Q: The target is a LuxR-family two-component transcriptional regulator from Bacteroidota, possibly a single domain of it. How does the starting design, a 63-residue minibinder, sit on it?

Target: MITTAIVEDQSRYRDLLRLILTGSDSIQLLFEREHCRNILDDVVKEMPDVLIMDIDLPGKSGIDAVIELKAVFPEIKILMLTVFEDDEKIFSAIKAGANGYLLKKDSPQKILDAIREVSEGKASMNGLIAKKVMEYFRKKPATNMEEFNLTRREHEILELLIEGLSYKEIAAKCYISPETMNSHIKNIYQKLNVHSRAQISARFGNSKPL

Starting design: SEEERYRKIAEQLAEVLAKFVQSEEDRAEARRLYEEAKRRPSKSILDTMQAFLMENVRKWLAQ

Predicted structure:
Amino acid sequence: MITTAIVEDQSRYRDLLRLILTGSDSIQLLFEREHCRNILDDVVKEMPDVLIMDIDLPGKSGIDAVIELKAVFPEIKILMLTVFEDDEKIFSAIKAGANGYLLKKDSPQKILDAIREVSEGKASMNGLIAKKVMEYFRKKPATNMEEFNLTRREHEILELLIEGLSYKEIAAKCYISPETMNSHIKNIYQKLNVHSRAQISARFGNSKPL
Amino acid sequence: SEEERYRKIAEQLAEVLAKFVQSEEDRAEARRLYEEAKRRPSKSILDTMQAFLMENVRKWLAQ
Repeated sequence: MITTAIVEDQSRYRDLLRLILTGSDSIQLLFEREHCRNILDDVVKEMPDVLIMDIDLPGKSGIDAVIELKAVFPEIKILMLTVFEDDEKIFSAIKAGANGYLLKKDSPQKILDAIREVSEGKASMNGLIAKKVMEYFRKKPATNMEEFNLTRREHEILELLIEGLSYKEIAAKCYISPETMNSHIKNIYQKLNVHSRAQISARFGNSKPL
Repeated sequence: SEEERYRKIAEQLAEVLAKFVQSEEDRAEARRLYEEAKRRPSKSILDTMQAFLMENVRKWLAQ
């Protein structure tokens, strides 16, 4: 039994979702809301296995709600279900921590499948959305140097970190002392606002498949 | 029974479909499908009702 909750402001679409979810023997609907302004309190009272979230909600965006929820409940599983197909909305939702992204025009079976996938810890998105996400990550490393104010040296070191070289290997390759390498690492971590090498790999992706 | 279960699902589909149909032709088709489902409930007619519902949901979303 997978527990779910819905945040959707359009009553007729919320009625459709209720029909879809309650028609499945394996899914239980815990609550429905028309806005996300009190979503932390709602989730504290009843934590769903999967929270289904629209983006365009009165008062507070669903993307802002994802950010807020993930800050407090990092393991919460959130499936976006929305009309928005534009790259900016998709990337903002994924960057906020959404676990899946579907369109309201997607079939009921795709919605049910996505709920199951997300509940199992998988990412879920349709093929068009998946293509856009893959294209976004293909471009991101090329545009990061100016965004983070990395020096040329820092960018060189970041590239080698992404490739998986050890600090010792990087220092040797760059002809710098261990002390200078540690100083560059500290500055890179501060500028990227990360605390570990694993966070760099997760953010910039060393050639891992989608 | 399976037939009674299908008839109940058809009723639920018809209620939601009524909220999405906007033209006189679509309302008439929704009524026709529901009347057929009441007379002869089957998975086939439920699948047809669901497809028509999603057609109308997509029209509504495109507005």

A: Binder helices 1 and 3 cover the target's helical residues R12, Y13, D15, L16 and L19. Helix 3 also reaches target P108 and the loop residues Q10, K104 and K105. Every structure and outcome here is a computed prediction, with no laboratory measurement behind it. Each trial mutates the best design so far, called the parent sequence.

Q: What does Q to E at position 12 do?

A: Binder Q12, on helix 1, rests against target L19. The mutation is a large predicted loss, and the complex has no reliable modelled arrangement. A negative charge may be poorly tolerated beside that leucine.

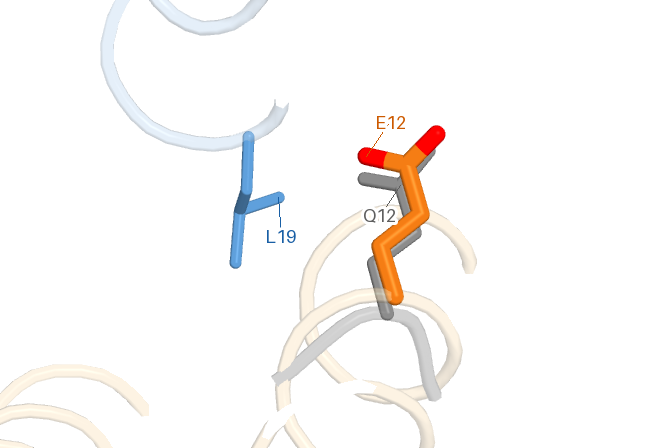
Q to E at position 12 near target L19, with the old side chain gray, the new one orange and target residues blue. The close-ups each come from a single predicted structure, whose polar contacts are dashed; a bond that most other predictions lack is treated as absent in the text.

Q: And W to F at position 60?

A: Binder W60, on helix 3, lies against target Q10, R12 and Y13. Phenylalanine is predicted to be strongly deleterious. The binder's placement becomes uncertain, which suggests that an aromatic ring alone cannot replace tryptophan's broad indole.

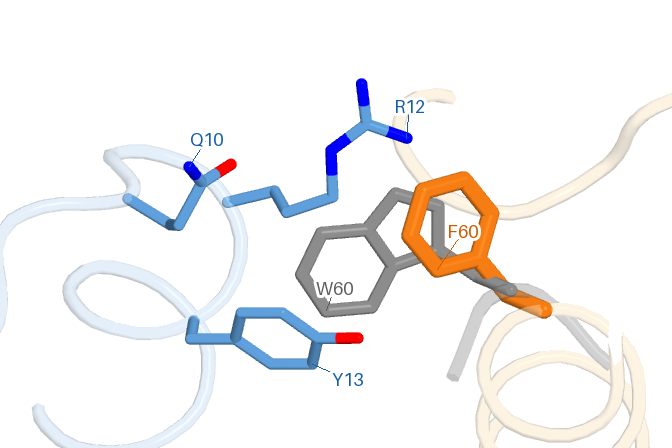
W to F at position 60, with target Q10, R12 and Y13.

Q: How about V to Y at position 57?

A: Binder V57, on helix 3, contacts target Y13 and L16. Tyrosine is computed to be highly unfavorable. No dependable pose emerges, perhaps because the ring is too big for the space valine fills.

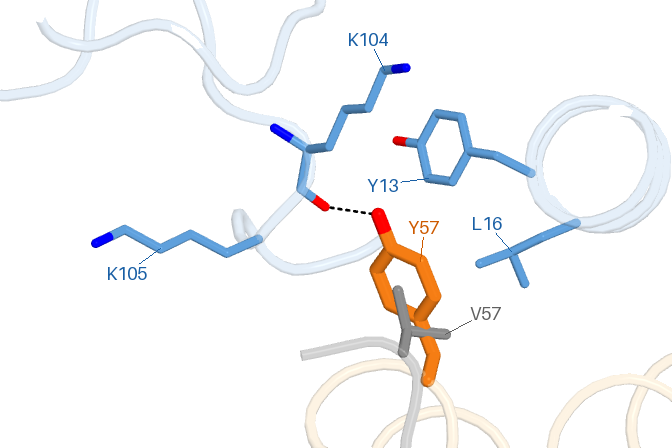
V to Y at position 57, with target Y13, L16, K104 and K105.

Q: What happens with I to R at position 9?

A: Binder I9, on helix 1, has no consistent contact with the target. The mutation brings a large predicted gain and enters the parent sequence. R9 lies against target L19 and hydrogen-bonds to its backbone. Binder V16 also picks up target D15 and binder M54 picks up target L16, while binder Q12 leaves target L19. Arginine's length probably lets it cover the leucine while delivering a polar tip to the backbone.

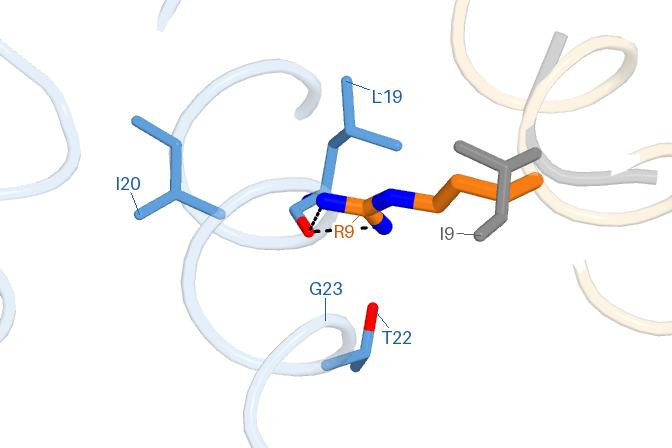
I to R at position 9, with target L19, I20, T22 and G23.

Q: And E to A at position 11?

A: Binder E11, on helix 1, makes no lasting target contact. Alanine is predicted to be beneficial and is carried forward. It makes no lasting contact either, so the interface does not explain the gain. Alanine's preference for helices may contribute.

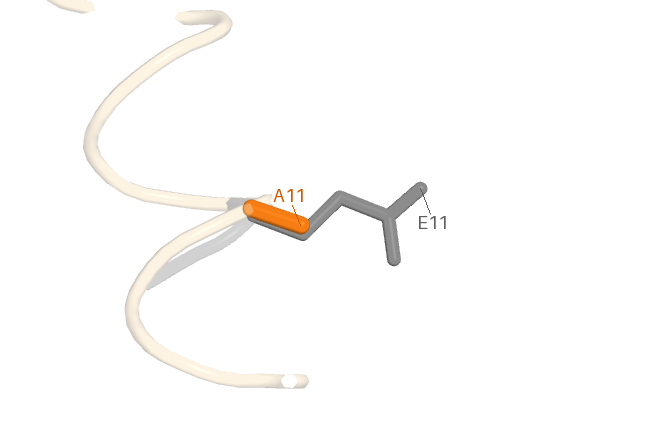
E to A at position 11, with no target residue near enough to draw.

Q: What does F to L at position 20 do?

A: Binder F20, on helix 1, sits against target R12 and L16. The variant underperforms badly in silico and cannot be placed with confidence. Leucine is still hydrophobic, so the flat ring may be what matters.

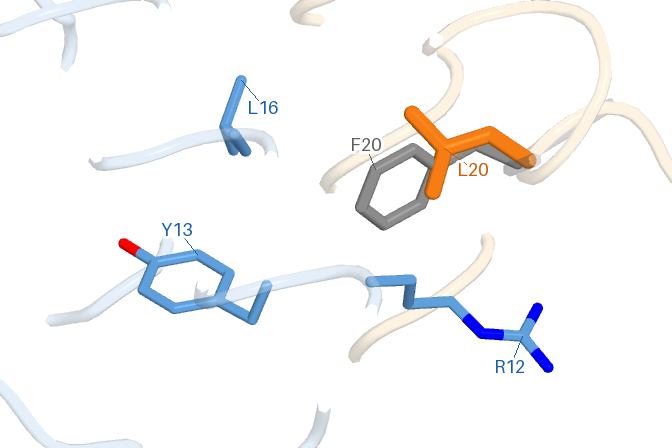
F to L at position 20, overlaid on the earlier design's pose, with target R12, Y13 and L16.

Q: How does M to L at position 54 fare?

A: Binder M54, on helix 3, bridges target L16 and P108. This is a large predicted loss, leaving the pose unresolved. Branched leucine may be unable to follow the path of methionine's flexible chain.

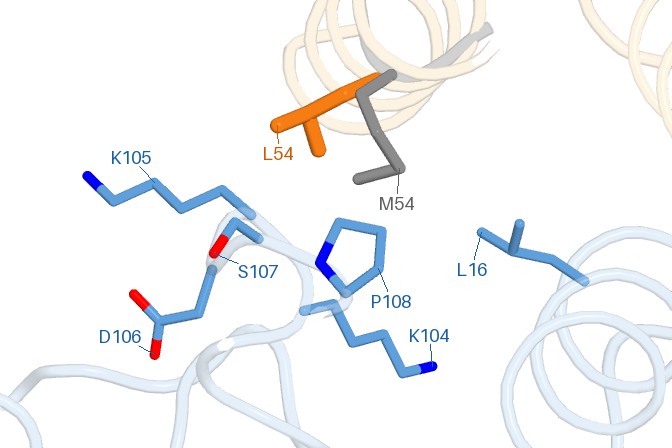
M to L at position 54, with target L16 and K104 through P108.

Q: What about W to V at position 60?

A: Binder W60 still meets target Q10, R12 and Y13. Valine is computed to be strongly unfavorable. It only grazes target R12 and Y13, and binder M54 loses target L16. Binder F20 and L61 now touch target Y13, and binder K19 leans on target R12, but these contacts apparently cannot make up for the indole.

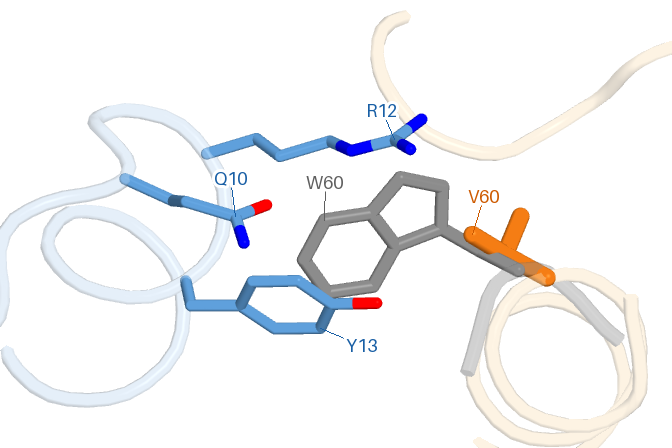
W to V at position 60, with target Q10, R12 and Y13.

Q: And Q to M at position 50?

A: Binder Q50, on helix 3, touches target P108. The variant outperforms the parent sequence in silico and takes its place. M50 keeps target P108 and adds target L19. A flexible nonpolar chain probably suits these hydrophobic neighbors better than an amide does.

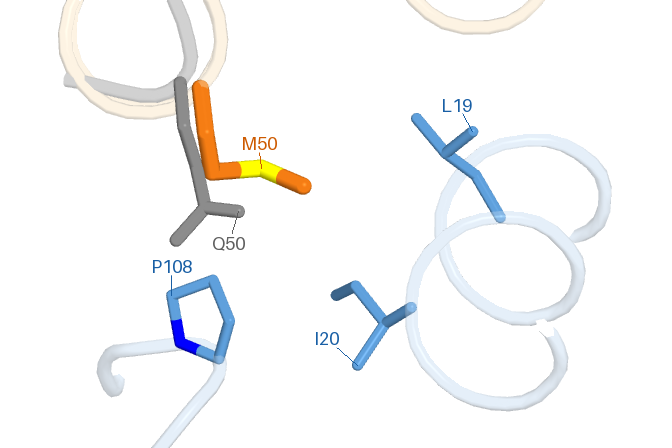
Q to M at position 50, with target L19, I20 and P108.

Q: What happens with F to I at position 20?

A: Binder F20 contacts target R12 and L16. Isoleucine is predicted to be highly deleterious. It retains only target R12. Binder K19 now rests on that arginine but loses its hydrogen bond to the arginine's backbone, and binder W60 loses target Q10. The ring may both provide reach and help seat its neighbors.

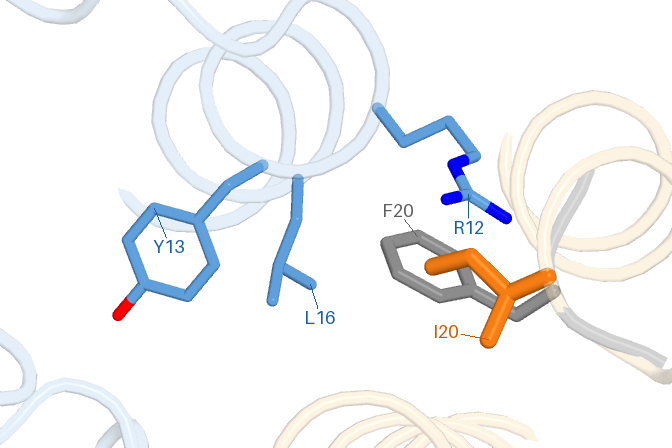
F to I at position 20, with target R12, Y13 and L16.

Q: How about V to L at position 57?

A: Binder V57 nestles against target Y13 and L16. The trial gives a large predicted loss. Leucine touches the same residues, but binder M54 loses target L16 and binder R58 no longer lies against target K105. Binder M50 shifts from target L19 to L16, and binder Q12 returns to target L19. As with tyrosine, extra bulk likely disturbs the fit of helix 3.

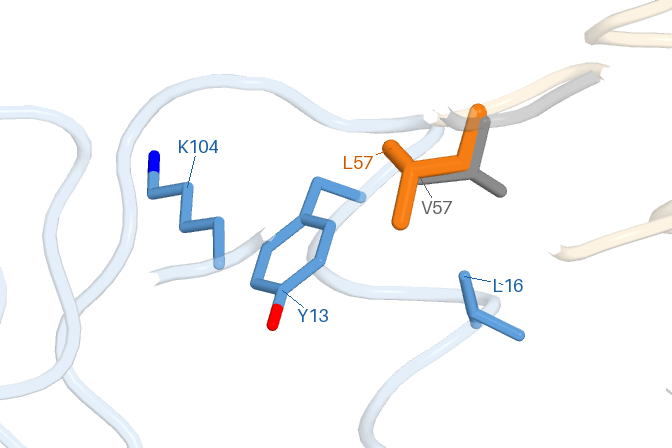
V to L at position 57, with target Y13, L16 and K104.

Q: What does V to A at position 16 do?

A: Binder V16, on helix 1, meets target D15, L16 and L19. Alanine is computed to be very unfavorable. It merely brushes target L19, while binder F20 loses target L16 and binder M50 loses target L19. Binder Q12 and K19 gain packing against target L19 and R12 respectively, but a lone methyl probably leaves the center underfilled.

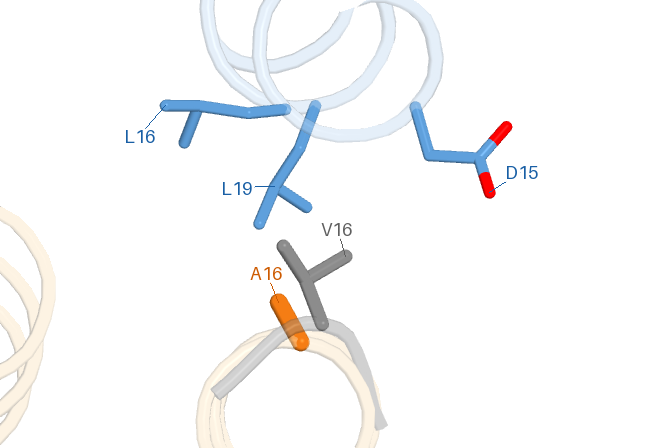
V to A at position 16, with target D15, L16 and L19.

Q: And F to Y at position 20?

A: The ring of binder F20 lies on target R12 and L16. Tyrosine underperforms by a wide margin in silico. It stays against target R12 and hydrogen-bonds to the backbone of target R12 and Y13, but loses target L16. Accommodating the hydroxyl may pull the ring off the leucine, at a cost the new bonds do not repay.

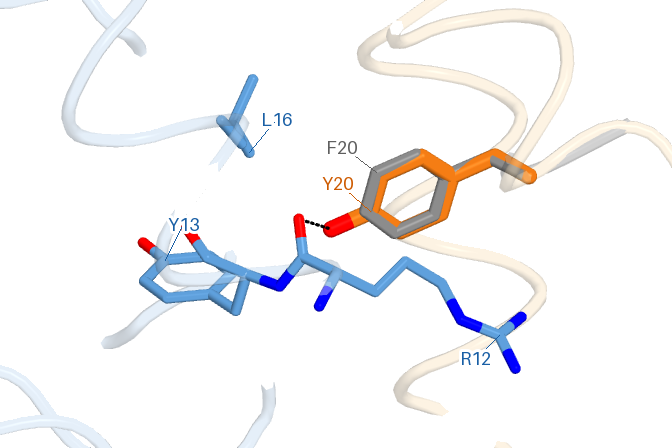
F to Y at position 20, with target R12, Y13 and L16.

Q: How does M to F at position 50 fare?

A: Binder M50 spans target L19 and P108. The mutation is a predicted loss. Phenylalanine keeps those partners and adds target I20, so the contacts alone do not explain the result. A rigid ring may fit less comfortably than methionine.

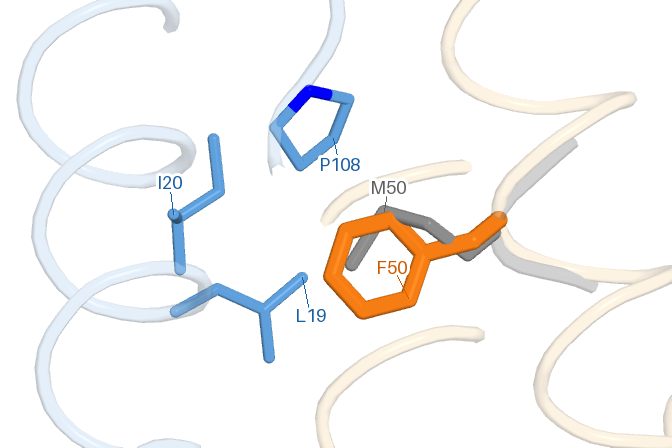
M to F at position 50, with target L19, I20 and P108.

Q: What about L to W at position 53?

A: Binder L53, on helix 3, presses against target L16. Tryptophan is predicted to be strongly deleterious. There is no trustworthy pose to inspect, but the indole plausibly crowds the middle of the interface.

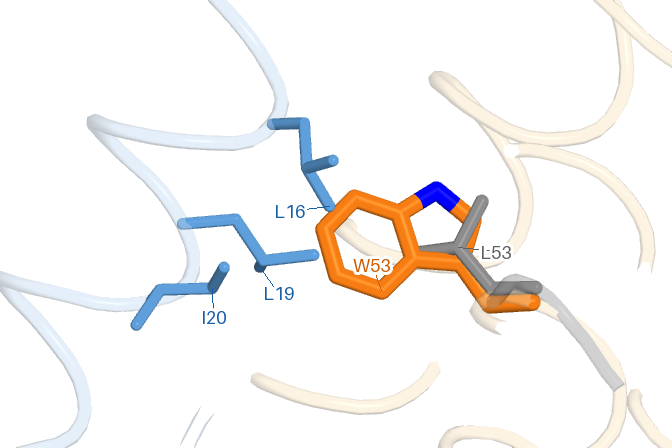
L to W at position 53, overlaid on the earlier design's pose, with target L16, L19 and I20.

Q: And W to A at position 60?

A: Binder W60 covers target Q10, R12 and Y13. Alanine is computed to be unfavorable. It hardly reaches target R12 and Y13. Binder V57 loses target Y13, which binder F20 and L61 now touch, and binder K19 settles against target R12. The missing indole surface is the likely cost, though the contacts do not explain why this loss is milder than those with phenylalanine or valine, which come from earlier parent sequences.

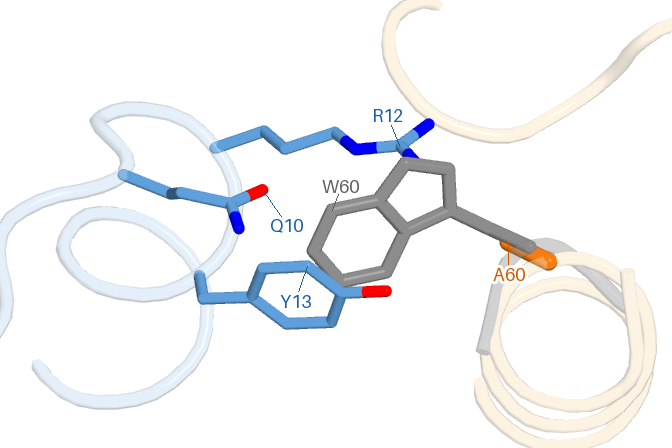
W to A at position 60, with target Q10, R12 and Y13.

Q: Which design ranks best overall?

A: It combines I to R at position 9, E to A at position 11 and Q to M at position 50. It shows a large predicted gain over the start, with a confidently modelled interface.

Best design: SEEERYRKRAAQLAEVLAKFVQSEEDRAEARRLYEEAKRRPSKSILDTMMAFLMENVRKWLAQ

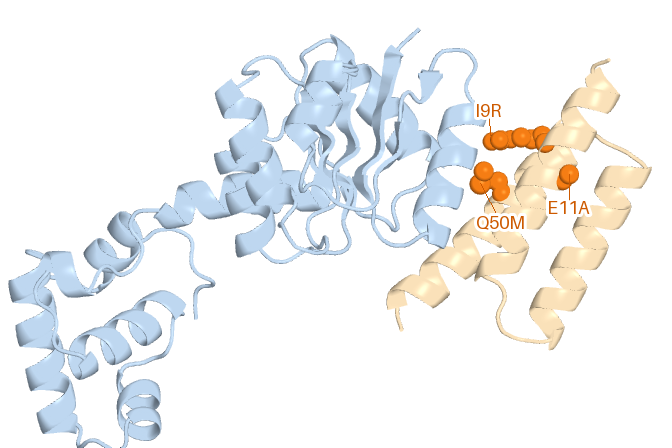
The whole final complex, with the target pale blue, the binder pale orange and side chains that differ from the start as orange spheres.

Q: What does this target want from a binder?

A: The predictions favor closely fitted nonpolar side chains over target Y13, L16, L19 and P108. On the binder, that means valines at 16 and 57, phenylalanine at 20, leucine at 53 and flexible methionines at 50 and 54. At the edges, they favor binder W60 across target Q10, R12 and Y13, and binder R9 reaching the backbone of target L19. Away from the interface, alanine is preferred to glutamate at binder position 11.

Other contacts are modelled but untested by mutation. Binder K19 forms a salt bridge with target D15, binder R58 hydrogen-bonds to the backbone of target K105, and binder L13 and L61 add packing.

The predictions argue against glutamate at binder position 12, extra bulk at 53 or 57, smaller residues at 16 or 60, leucine at 54 and phenylalanine at 50. At binder position 20, they disfavor both removing the ring and adding a hydroxyl. Even conservative mutations can be costly here, and fit appears to matter more than added contacts.